The target is a bacterial sigma-70 family RNA polymerase sigma factor.

Target sequence: MGGRAGELAASGTPAAAGLLAELYEKHAAAVYGRCRYLLKDDAEAKDALQDVFVKVLRALSEFRAAASPTTWILRIATHHCLNLLRARRALWRDQLRMVQGGRRQETESPDRRELVRLLLALASEEAQEIAVLYFVDELTQAEIAQETGRSLPTVRKRLREFLVCAREALGIELEGGDL

Starting binder sequence: MSRSAFDFIRRLRALKGPFPNNPDLLEILIMAILMLMPRPSREEREEFIREIGSEEEFERLYARARRLRRRWFEEE

This is the structural model for those sequences.
Amino acid sequence: MGGRAGELAASGTPAAAGLLAELYEKHAAAVYGRCRYLLKDDAEAKDALQDVFVKVLRALSEFRAAASPTTWILRIATHHCLNLLRARRALWRDQLRMVQGGRRQETESPDRRELVRLLLALASEEAQEIAVLYFVDELTQAEIAQETGRSLPTVRKRLREFLVCAREALGIELEGGDL
Amino acid sequence: MSRSAFDFIRRLRALKGPFPNNPDLLEILIMAILMLMPRPSREEREEFIREIGSEEEFERLYARARRLRRRWFEEE
């Protein structure tokens, strides 16, 4: 064999291929379920499943025995899908800014201006990431803070913004709870 | 009032210009509303099912919202 550095990087040893196959058989259903939930589309979830396992293969040489395979793979799946959603949200946010900034009506009702402000706040990449981790992954606020590297107060603030939007939609304060 | 919750959802859907229906954002907002509404009436359930498009999906979202509501108050 010729170039040794290229040969080692490209070989994908039989052991690595075997481990990847075992991880796929064991975890593909869970990864698909995560991707299906986050993306809400069967075709996109199937594509994401493949992309996730390409990333798993690429990361096998960096794998450390400190983490469980299930947790490690599902984290890759979540980050992959959140990246896809961020790209989609960035485009959507630019479209929302065009509506808010370019053709705003001075005579529009205060309710519509407040609705646009709430949607813009909820569209931020930070708020969307936190909301997905909370509402989809059902992580605790402390787990989200750890996962995202954000402070616990920041996580609570973003989640409270979503709940304030919902409380406004109900039109009254709910009994029995401060949100 | 429950009627104002559906008015809010309808206003979100009416943002059709450069803000088409964003299923991810709308679904998360519906989840938040369900988190705040522990016992929807039969009429409210039917409206949510219509907005979501599936009774099965509504039941899944509703069950999750109830779990998240419990956790939210336990953590605060």
């Amino acid at each position: 064999m010729g170039g040794r550095a290229g040969e080692l990087a490209a070989s994908g040893t039989p052991a690595a291929a075997g481990l990847l196959a075992e991880l796929y058989e064991k975890h593909a259903a869970a990864v698909y379920g995560r991707c299906r939930y986050l993306l809400k589309d069967d075709a996109e979830a199937k594509d994401a499943l493949q992309d996730v396992f390409v990333k798993v293969l690429r990361a096998l040489s960096e794998f450390r025995a400190a983490a469980s395979p299930t947790t490690w793979i599902l984290r890759i799946a979540t980050h992959h899908c959140l990246n896809l959603l961020r790209a989609r949200r960035a485009l959507w946010r630019d479209q929302l800014r065009m509506v808010q900034g370019g053709r705003r009506q001075e005579t529009e009702s205060p309710d519509r201006r407040e609705l646009v402000r709430l949607l813009l706040a909820l569209a931020s990449e930070e708020a969307q990431e936190i909301a997905v981790l909370y509402f989809v992954d059902e992580l605790t606020q402390a787990e989200i803070a750890q996962e995202t590297g954000r402070s616990l107060p920041t996580v609570r603030k973003r989640l409270r913004e979503f709940l304030v939007c919902a409380r406004e939609a109900l039109g009254i304060e709910l009994e029995g709870g401060d949100l | 009032m429950s009627r104002s919750a559906f008015d809010f959802i309808r206003r979100l859907r009416a943002l059709k210009g450069p803000f088409p229906n964003n299923p991810d954002l709308l679904e998360i907002l519906i989840m938040a509303i369900l988190m705040l509404m522990p016992r929807p009436s039969r009429e409210e359930r039917e409206e949510f099912i219509r907005e979501i498009g599936s009774e099965e999906e509504f039941e899944r979202l509703y069950a999750r919202a109830r779990r998240l509501r419990r956790r939210w108050f336990e953590e605060e």

All structures here are computer models, and every effect on binding is predicted from them rather than measured.

## Mutant 1

The binder is altered by p.Ala14Asn and p.Met31Ile. Its loop residue Ala14 has no stable contact, while Met31, in helix 2, lies against target Phe135. Its predicted grip on the target tightens, and this mutant becomes the parent sequence, on which further mutations are made.

Asn14 makes no stable contact either, and Ile31 keeps Phe135. The binder shifts, gaining contacts with target Asp111, Leu118 and Leu119 while losing hydrogen bonds to Ala169. The new seating may explain the gain, but neither mutation can be credited alone.

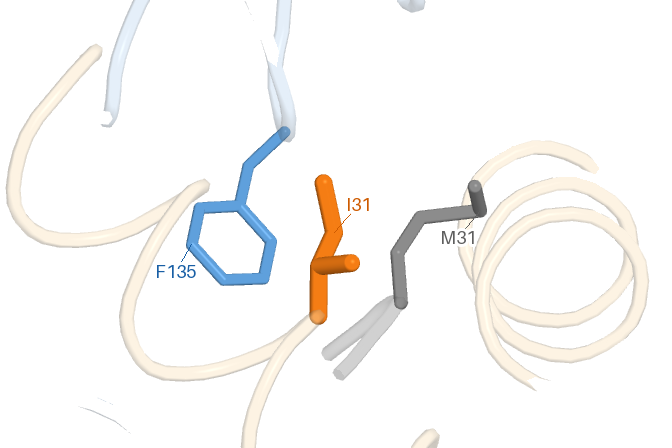
The p.Met31Ile site beside target Phe135, with the old side chain gray, the new one orange and the target blue. Only one of the repeated predictions is pictured each time, with dashes for its possible hydrogen bonds; the description keeps to bonds found in a majority of the models.

## Mutant 2

Next come p.Arg71Val and p.Glu75Tyr in helix 4. Binder Arg71 hydrogen-bonds to the backbone of target Glu138 and touches Thr140; binder Glu75 hydrogen-bonds to target Gln141. Relative to the parent sequence, the predicted interaction is much weaker.

Val71 has no lasting partner, and Tyr75 only grazes target Arg156. Lost hydrogen bonds need not be the whole explanation: these particular replacements may fit poorly, valine being an unfavorable residue in helices.

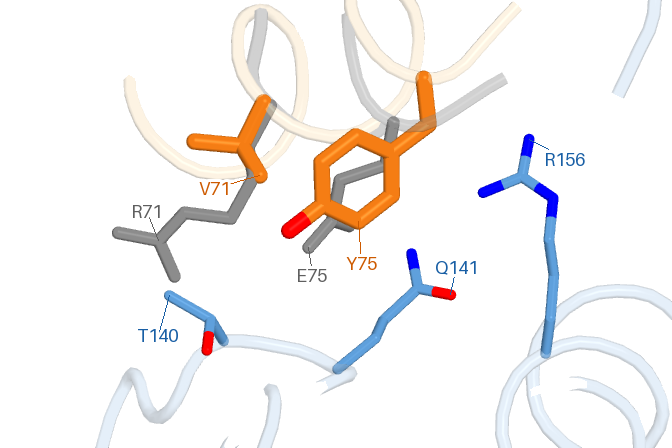
Overlay of p.Arg71Val and p.Glu75Tyr near target Thr140, Gln141 and Arg156.

## Mutant 3

Mutation p.Leu25Met replaces a helix 2 residue resting on target Trp92 and Leu119, and p.Arg67Leu removes a salt bridge from helix 4 to target Glu138. With both introduced, predicted affinity falls.

The binder moves, Met25 meets target Gln128 and Phe162 instead, and Leu67 hardly reaches Glu138. Leucine cannot hydrogen-bond to a carboxylate, so either the lost polar pairing or the displaced packing could be responsible.

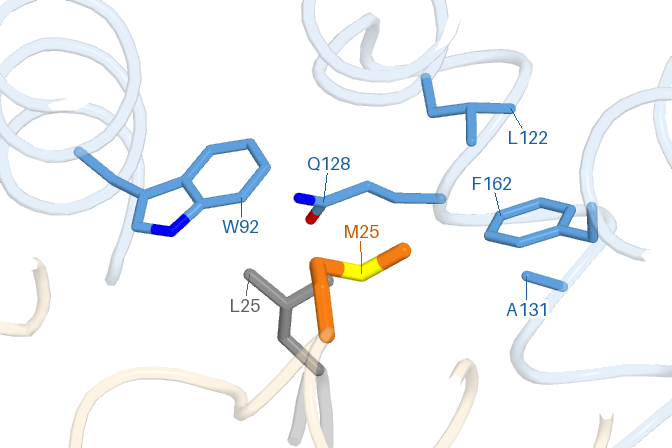
Overlay of p.Leu25Met among target Trp92, Leu122, Gln128, Ala131 and Phe162.

## Mutant 4

Here p.Phe8Met accompanies p.Arg67Asn. Binder Phe8, in helix 1, covers target Leu115, Leu118, Ala169 and Leu170, and binder Arg67 pairs with Glu138. Predicted binding stays about level, and the parent sequence is kept.

Met8 retains all those partners except Leu118, and Asn67 hydrogen-bonds to Glu138. Each replacement seems to preserve enough of the original chemistry: hydrophobic bulk at 8 and a hydrogen-bond donor at 67.

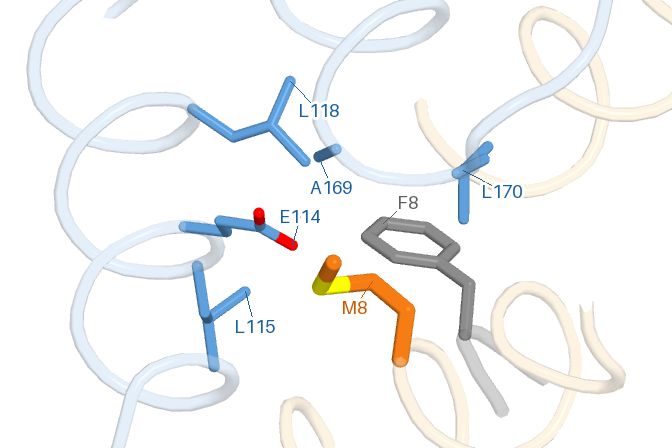
Overlay of p.Phe8Met beside target Glu114, Leu115, Leu118, Ala169 and Leu170.

## Mutant 5

The binder receives p.Leu25Phe, at its contact with target Trp92 and Leu119, and p.Glu75His, at its hydrogen bonds to target Gln141. Its modelled grip is essentially unchanged, so neither is adopted.

In a shifted pose, Phe25 keeps both partners and adds Leu122 and Gln128, suggesting room for a larger hydrophobic group. His75 makes no stable contact, so the bonds to Gln141 appear dispensable, or are compensated here.

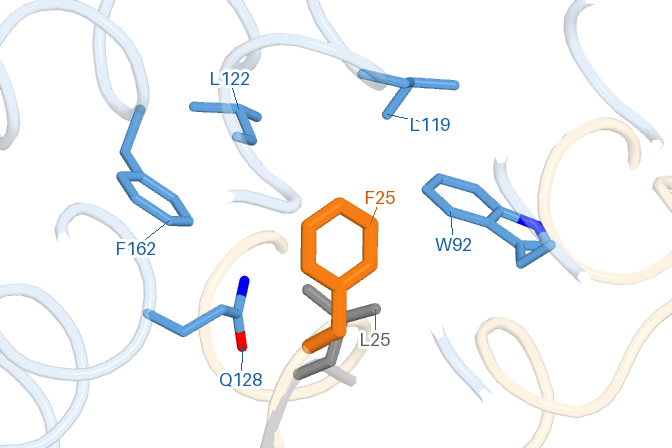
Overlay of p.Leu25Phe among target Trp92, Leu119, Leu122, Gln128 and Phe162.

## Mutant 6

This mutant combines p.Phe19Leu and p.Glu76Gln. Binder Phe19 reaches from a loop to target Val99, Arg112, Val116 and Leu119; terminal Glu76 forms a salt bridge with target Arg156. The predicted interaction is neither clearly stronger nor weaker than that of the parent sequence, which stays.

Leu19 touches only Leu119, and Gln76 hydrogen-bonds to Arg156. Apparently neither the broad reach of the ring nor the terminal side chain's charge is essential.

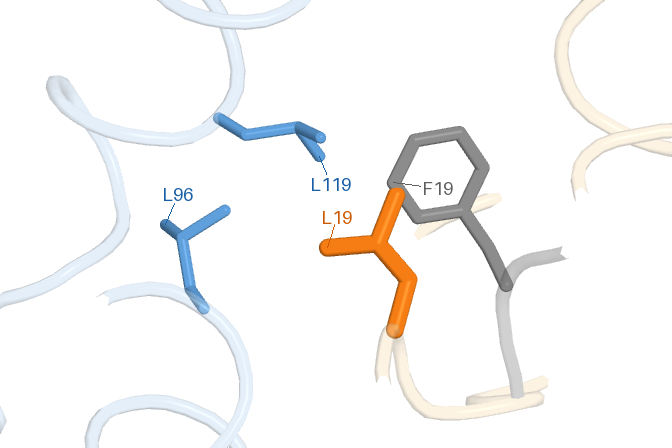
Overlay of p.Phe19Leu near target Leu96 and Leu119.

## Mutant 7

Mutation p.Leu25Arg changes the residue against target Trp92 and Leu119. It comes with p.Arg64Asp in helix 4, where the arginine forms a salt bridge with target Glu138 and hydrogen-bonds to the Phe135 backbone. With these introduced, predicted affinity falls sharply.

The model cannot place this binder reliably, so its contacts are unknown. Plausibly, Arg25 brings charge into a hydrophobic site, while Asp64 repels Glu138.

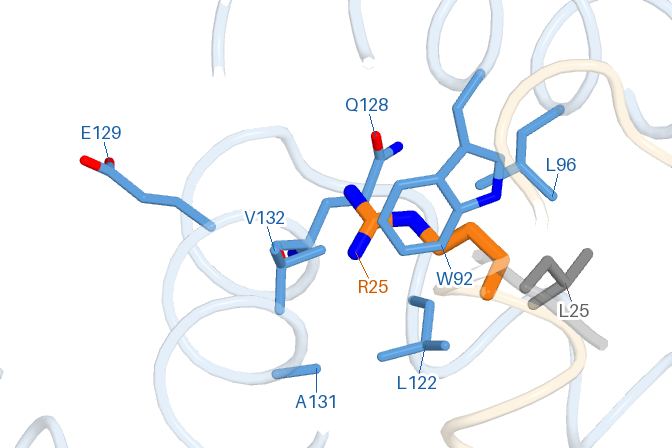
The p.Leu25Arg mutant laid onto the parent pose, near target Trp92, Leu96, Leu122 and Val132.

## Mutant 8

Now p.Phe19His is paired with p.Leu36Lys. Binder Phe19 touches target Val99, Arg112, Val116 and Leu119, while Leu36, in helix 2, nestles against target Ala166, Arg167, Leu170 and Leu179. Predicted binding drops.

The pose shifts and His19 moves to target Trp92. Lys36 loses Ala166 and puts a positive charge beside Arg167. That repulsion, in otherwise nonpolar surroundings, is a likely cost, although histidine may contribute.

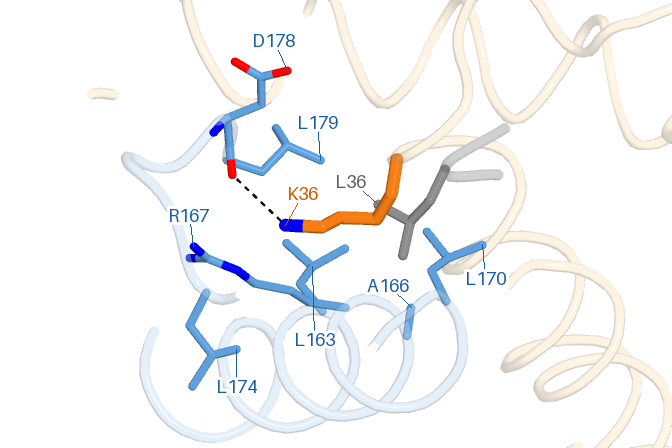
The p.Leu36Lys site among target Ala166, Arg167, Leu170 and Leu179.

## Mutant 9

The binder is altered by p.Ile33Phe, where helix 2 touches target Leu170, and p.Arg71Asp, where helix 4 meets the target's Glu138 backbone and Thr140. Its predicted grip stays much as it was, and the parent sequence remains.

Phe33 adds target Ala166, and Asp71 finds a hydrogen bond to target Tyr134. Even charge reversal at 71 is tolerated in this pairing, perhaps because a new polar partner is available, which valine could not use.

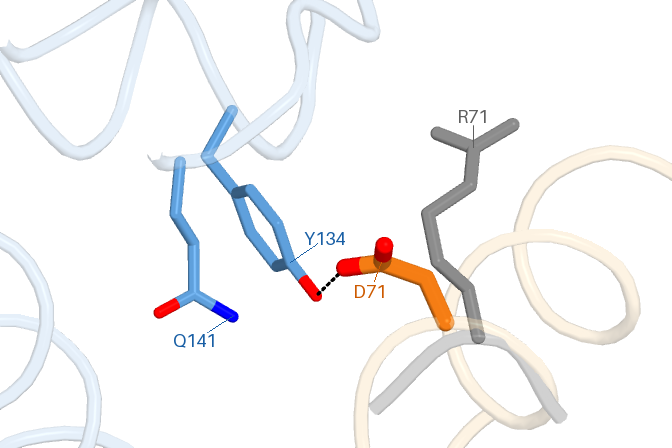
Overlay of p.Arg71Asp near target Tyr134 and Gln141.

## Mutant 10

Two loop mutations follow, p.Phe19Tyr and p.Asn22Tyr. Binder Phe19 occupies the patch around target Val116 and Leu119; binder Asn22 touches target Trp92 and hydrogen-bonds to Gln95. The computed interaction is about as strong as before, and neither mutation is retained.

Tyr19 relocates to Trp92 and Leu96, Tyr22 has no stable partner, and binder Pro20 gains target Arg88 and Trp92. The loop seems able to trade one set of contacts for another.

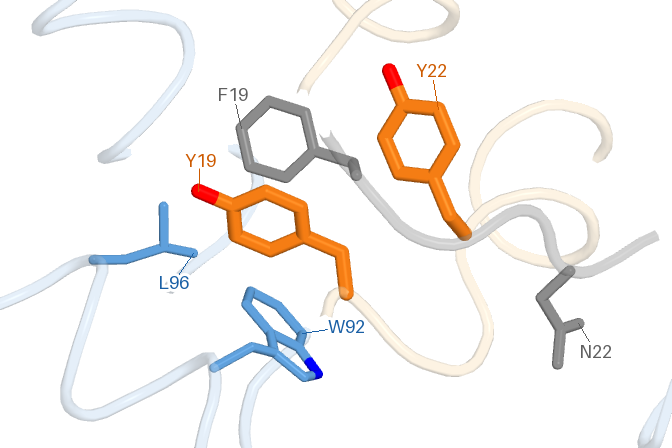
Overlay of p.Phe19Tyr and p.Asn22Tyr near target Trp92 and Leu96.

## Mutant 11

This mutant carries p.Asn21Ser and p.Ile28Met. The binder's loop residue Asn21 only brushes target Gln95, whereas Ile28, in helix 2, sits among target Trp92, Ala131, Val132, Phe135, Val136 and Phe162. With the pair introduced, predicted affinity falls.

Ser21 has no stable contact. Met28 gains Leu122 but loses Trp92, Val136 and Phe162. Branched isoleucine probably fills this pocket better than flexible methionine, though an effect of serine on the loop remains possible.

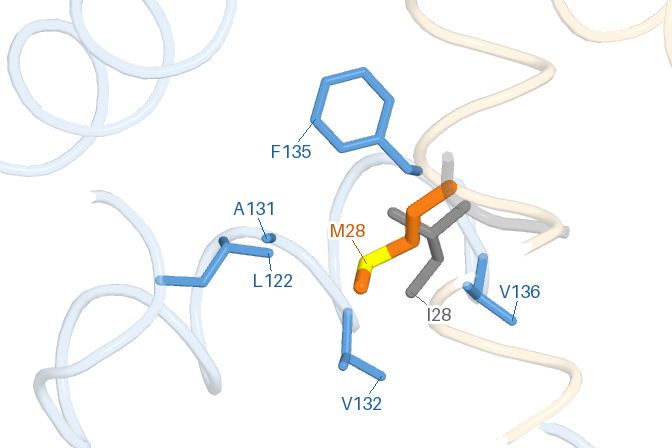
Overlay of p.Ile28Met among target Leu122, Ala131, Val132, Phe135 and Val136.

## Mutant 12

Mutation p.Leu15Pro changes a loop residue touching target Leu115, and p.Met35Ile a helix 2 residue touching target Leu163. Predicted binding rises, and this mutant becomes the parent sequence.

Pro15 has no stable target contact, while Ile35 joins binder Ile28 and Ile31 on target Phe135. In helix 1, binder Arg11 gains a hydrogen bond to target Ser109. Proline may restrain the loop, and isoleucine may improve packing around the ring; their shares are unresolved.

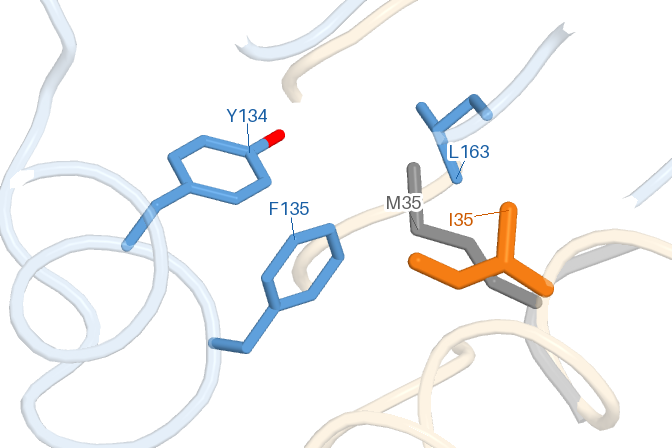
The p.Met35Ile site beside target Tyr134, Phe135 and Leu163.

## Mutant 13

The binder takes p.Asn21Gly, at a position now without stable contacts, and p.Arg64Lys, at its link to target Glu138 and the Phe135 backbone. Its predicted grip loosens.

Gly21 skims target Gln95. Lys64 hydrogen-bonds to the Phe135 and Val136 backbones but loses the salt bridge with Glu138. Positive charge alone may not reproduce arginine's geometry; glycine could also make the loop too mobile.

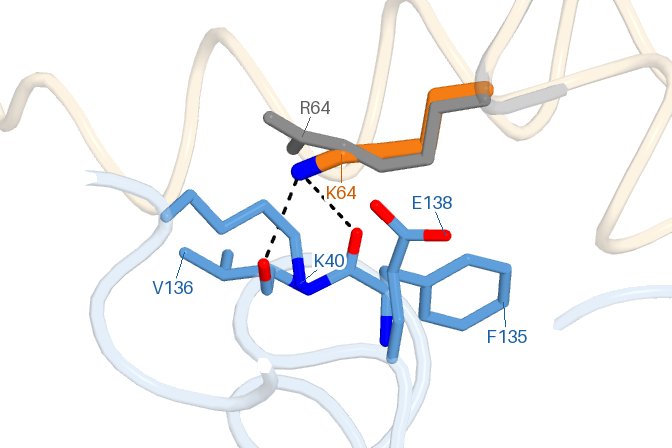
The p.Arg64Lys site near target Lys40, Phe135, Val136 and Glu138.

## Mutant 14

Helix 1 receives p.Arg10Glu and p.Arg11Gly. Binder Arg10 has no stable partner, while Arg11 hydrogen-bonds to target Ser109 and lies along Leu115 and the like-charged Arg112. Relative to the parent sequence, the predicted interaction is weaker.

Glu10 remains unengaged, and Gly11 scarcely touches Arg112. Binder Asp7 and Phe8 also lose contacts. Removing the long side chain probably costs more than any relief from repulsion, and glycine may destabilize the helix.

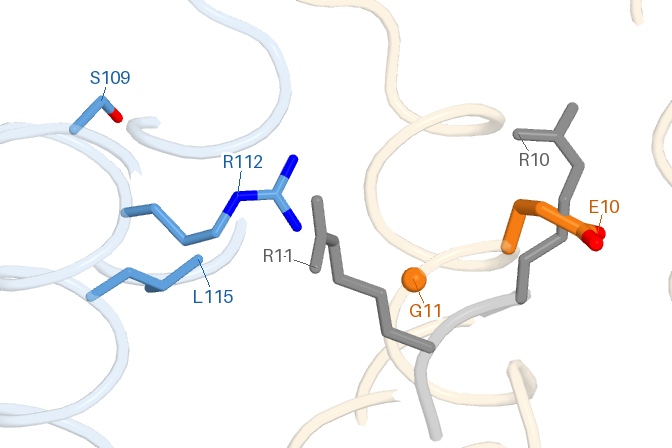
The p.Arg10Glu and p.Arg11Gly sites near target Ser109, Arg112 and Leu115.

## Mutant 15

Here p.Pro15Leu restores the original residue at a position without stable contacts, and p.Glu76Gln changes one that now only grazes target Arg156. With both introduced, predicted affinity falls.

Leu15 regains target Leu115, binder Asp7 loses target Asp111, and Gln76 stays peripheral. Since p.Glu76Gln is tolerated in mutant 6, albeit in another background, the result hints that proline helps through loop shape.

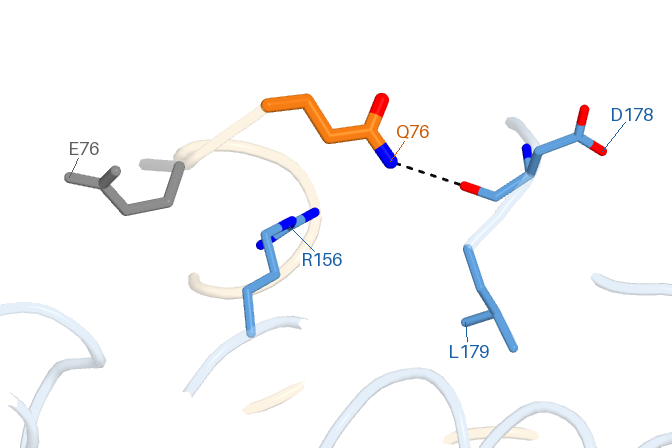
Overlay of p.Glu76Gln near target Arg156, Asp178 and Leu179.

## Mutant 16

Now p.Trp72Lys accompanies p.Glu76Gln. Binder Trp72, in helix 4, spreads across target Arg156, Leu159, Arg160, Leu163 and Leu179, while Glu76 only brushes Arg156. Predicted binding drops steeply.

The binder shifts, Lys72 retains only Leu179, and Gln76 remains marginal. Losing tryptophan is the likelier cause: its broad ring suits leucines and the nonpolar stems of arginines, whereas lysine is narrow and shares the arginines' charge.

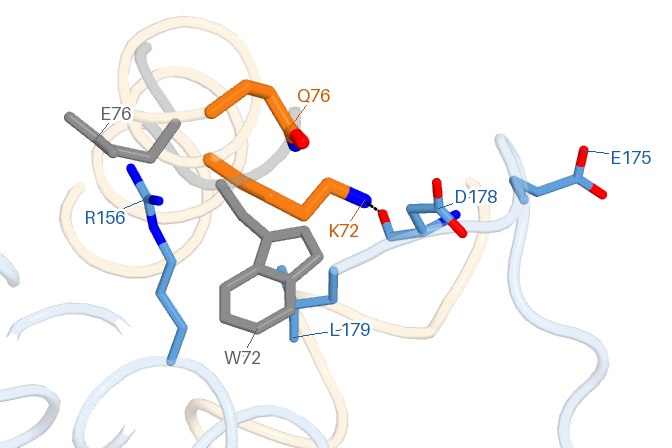
Overlay of p.Trp72Lys and p.Glu76Gln near target Arg156, Glu175, Asp178 and Leu179.

## Mutant 17

The binder is altered by p.Pro18Leu and p.Glu27Arg. Its loop residue Pro18 lightly touches target Val99 and Arg112, and Glu27, in helix 2, lightly touches target Val136. Its predicted grip loosens greatly.

Leu18 has no stable contact, Arg27 rests on Val136, and the pose shifts, costing helix 1 contacts. The local contacts do not explain so large a loss; altered loop shape or charge balance might.

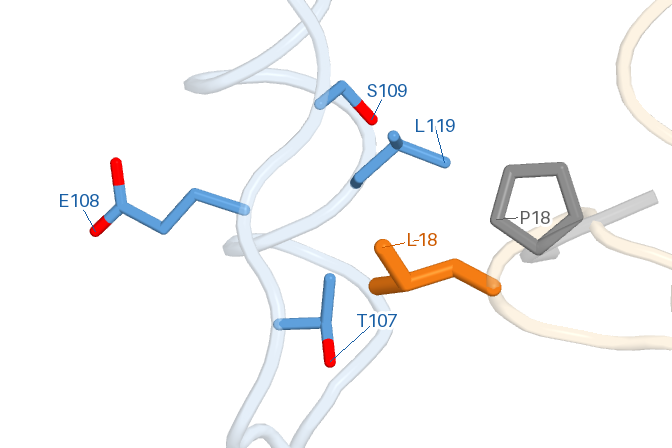
Overlay of p.Pro18Leu near target Thr107, Glu108, Ser109 and Leu119.

## Mutant 18

Mutation p.Leu12Arg replaces a helix 1 residue against target Leu119, and p.Leu68Gln a helix 4 residue against target Tyr134, Phe135 and Glu138. Relative to the parent sequence, the predicted interaction is far weaker.

The binder shifts, and Arg12 finds no stable partner. Gln68 touches and hydrogen-bonds to Tyr134 but loses Phe135 and Glu138. Polar replacements probably cannot substitute for hydrophobic packing here, though the two effects are not separated.

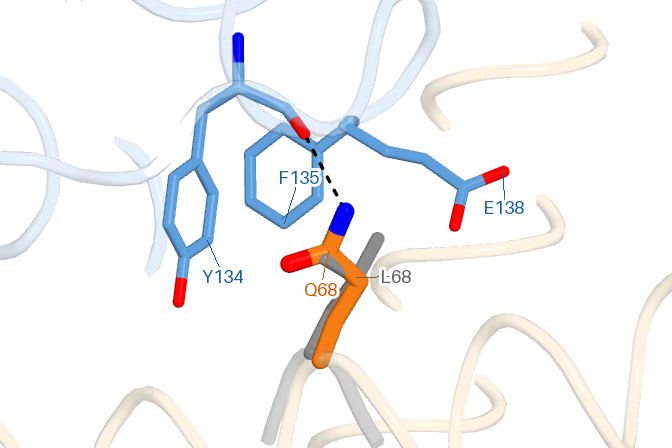
Overlay of p.Leu68Gln beside target Tyr134, Phe135 and Glu138.

## What the predictions favor

The best design is mutant 12, carrying p.Ala14Asn, p.Leu15Pro, p.Met31Ile and p.Met35Ile. It is predicted to bind far better than the starting binder, with a confidently modelled interface.

Final binder sequence: MSRSAFDFIRRLRNPKGPFPNNPDLLEILIIAILILMPRPSREEREEFIREIGSEEEFERLYARARRLRRRWFEEE

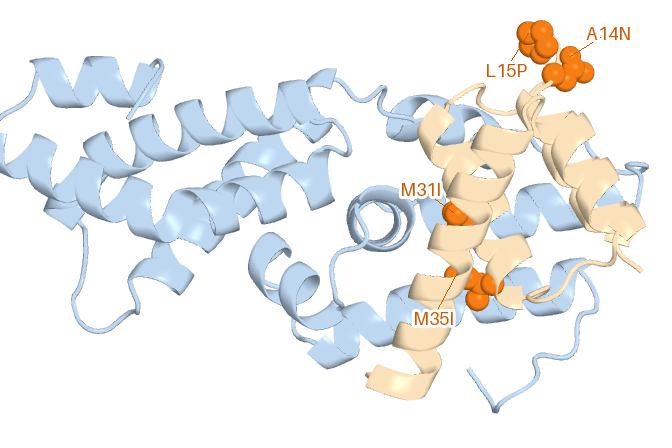
The final complex, with the target pale blue, the binder pale orange and the side chains changed from the start as orange spheres.

Because mutations come in pairs, preferences at single positions are inferences. The predictions favor hydrophobic coverage of target Phe135 by binder Ile28, Ile31, Ile35 and Leu68. They also favor nonpolar binder residues at 8, 12 and 25, facing target Leu115, Leu119 and Trp92, and at 36, beside target Ala166 and Arg167. Binder Trp72 supplies a broad ring against target Leu159, Leu163 and the neighboring arginines.

Among polar contacts, the predictions favor binder Arg64 and a hydrogen-bond donor at 67 for target Glu138, and binder Arg11 for target Ser109. Prolines at binder positions 15 and 18 appear worth keeping, while 19, 71 and 75 tolerate some replacements. Avoid charge at binder positions 12, 25, 36 and 72, a polar side chain at 68, an acid at 64, and glycine at 11.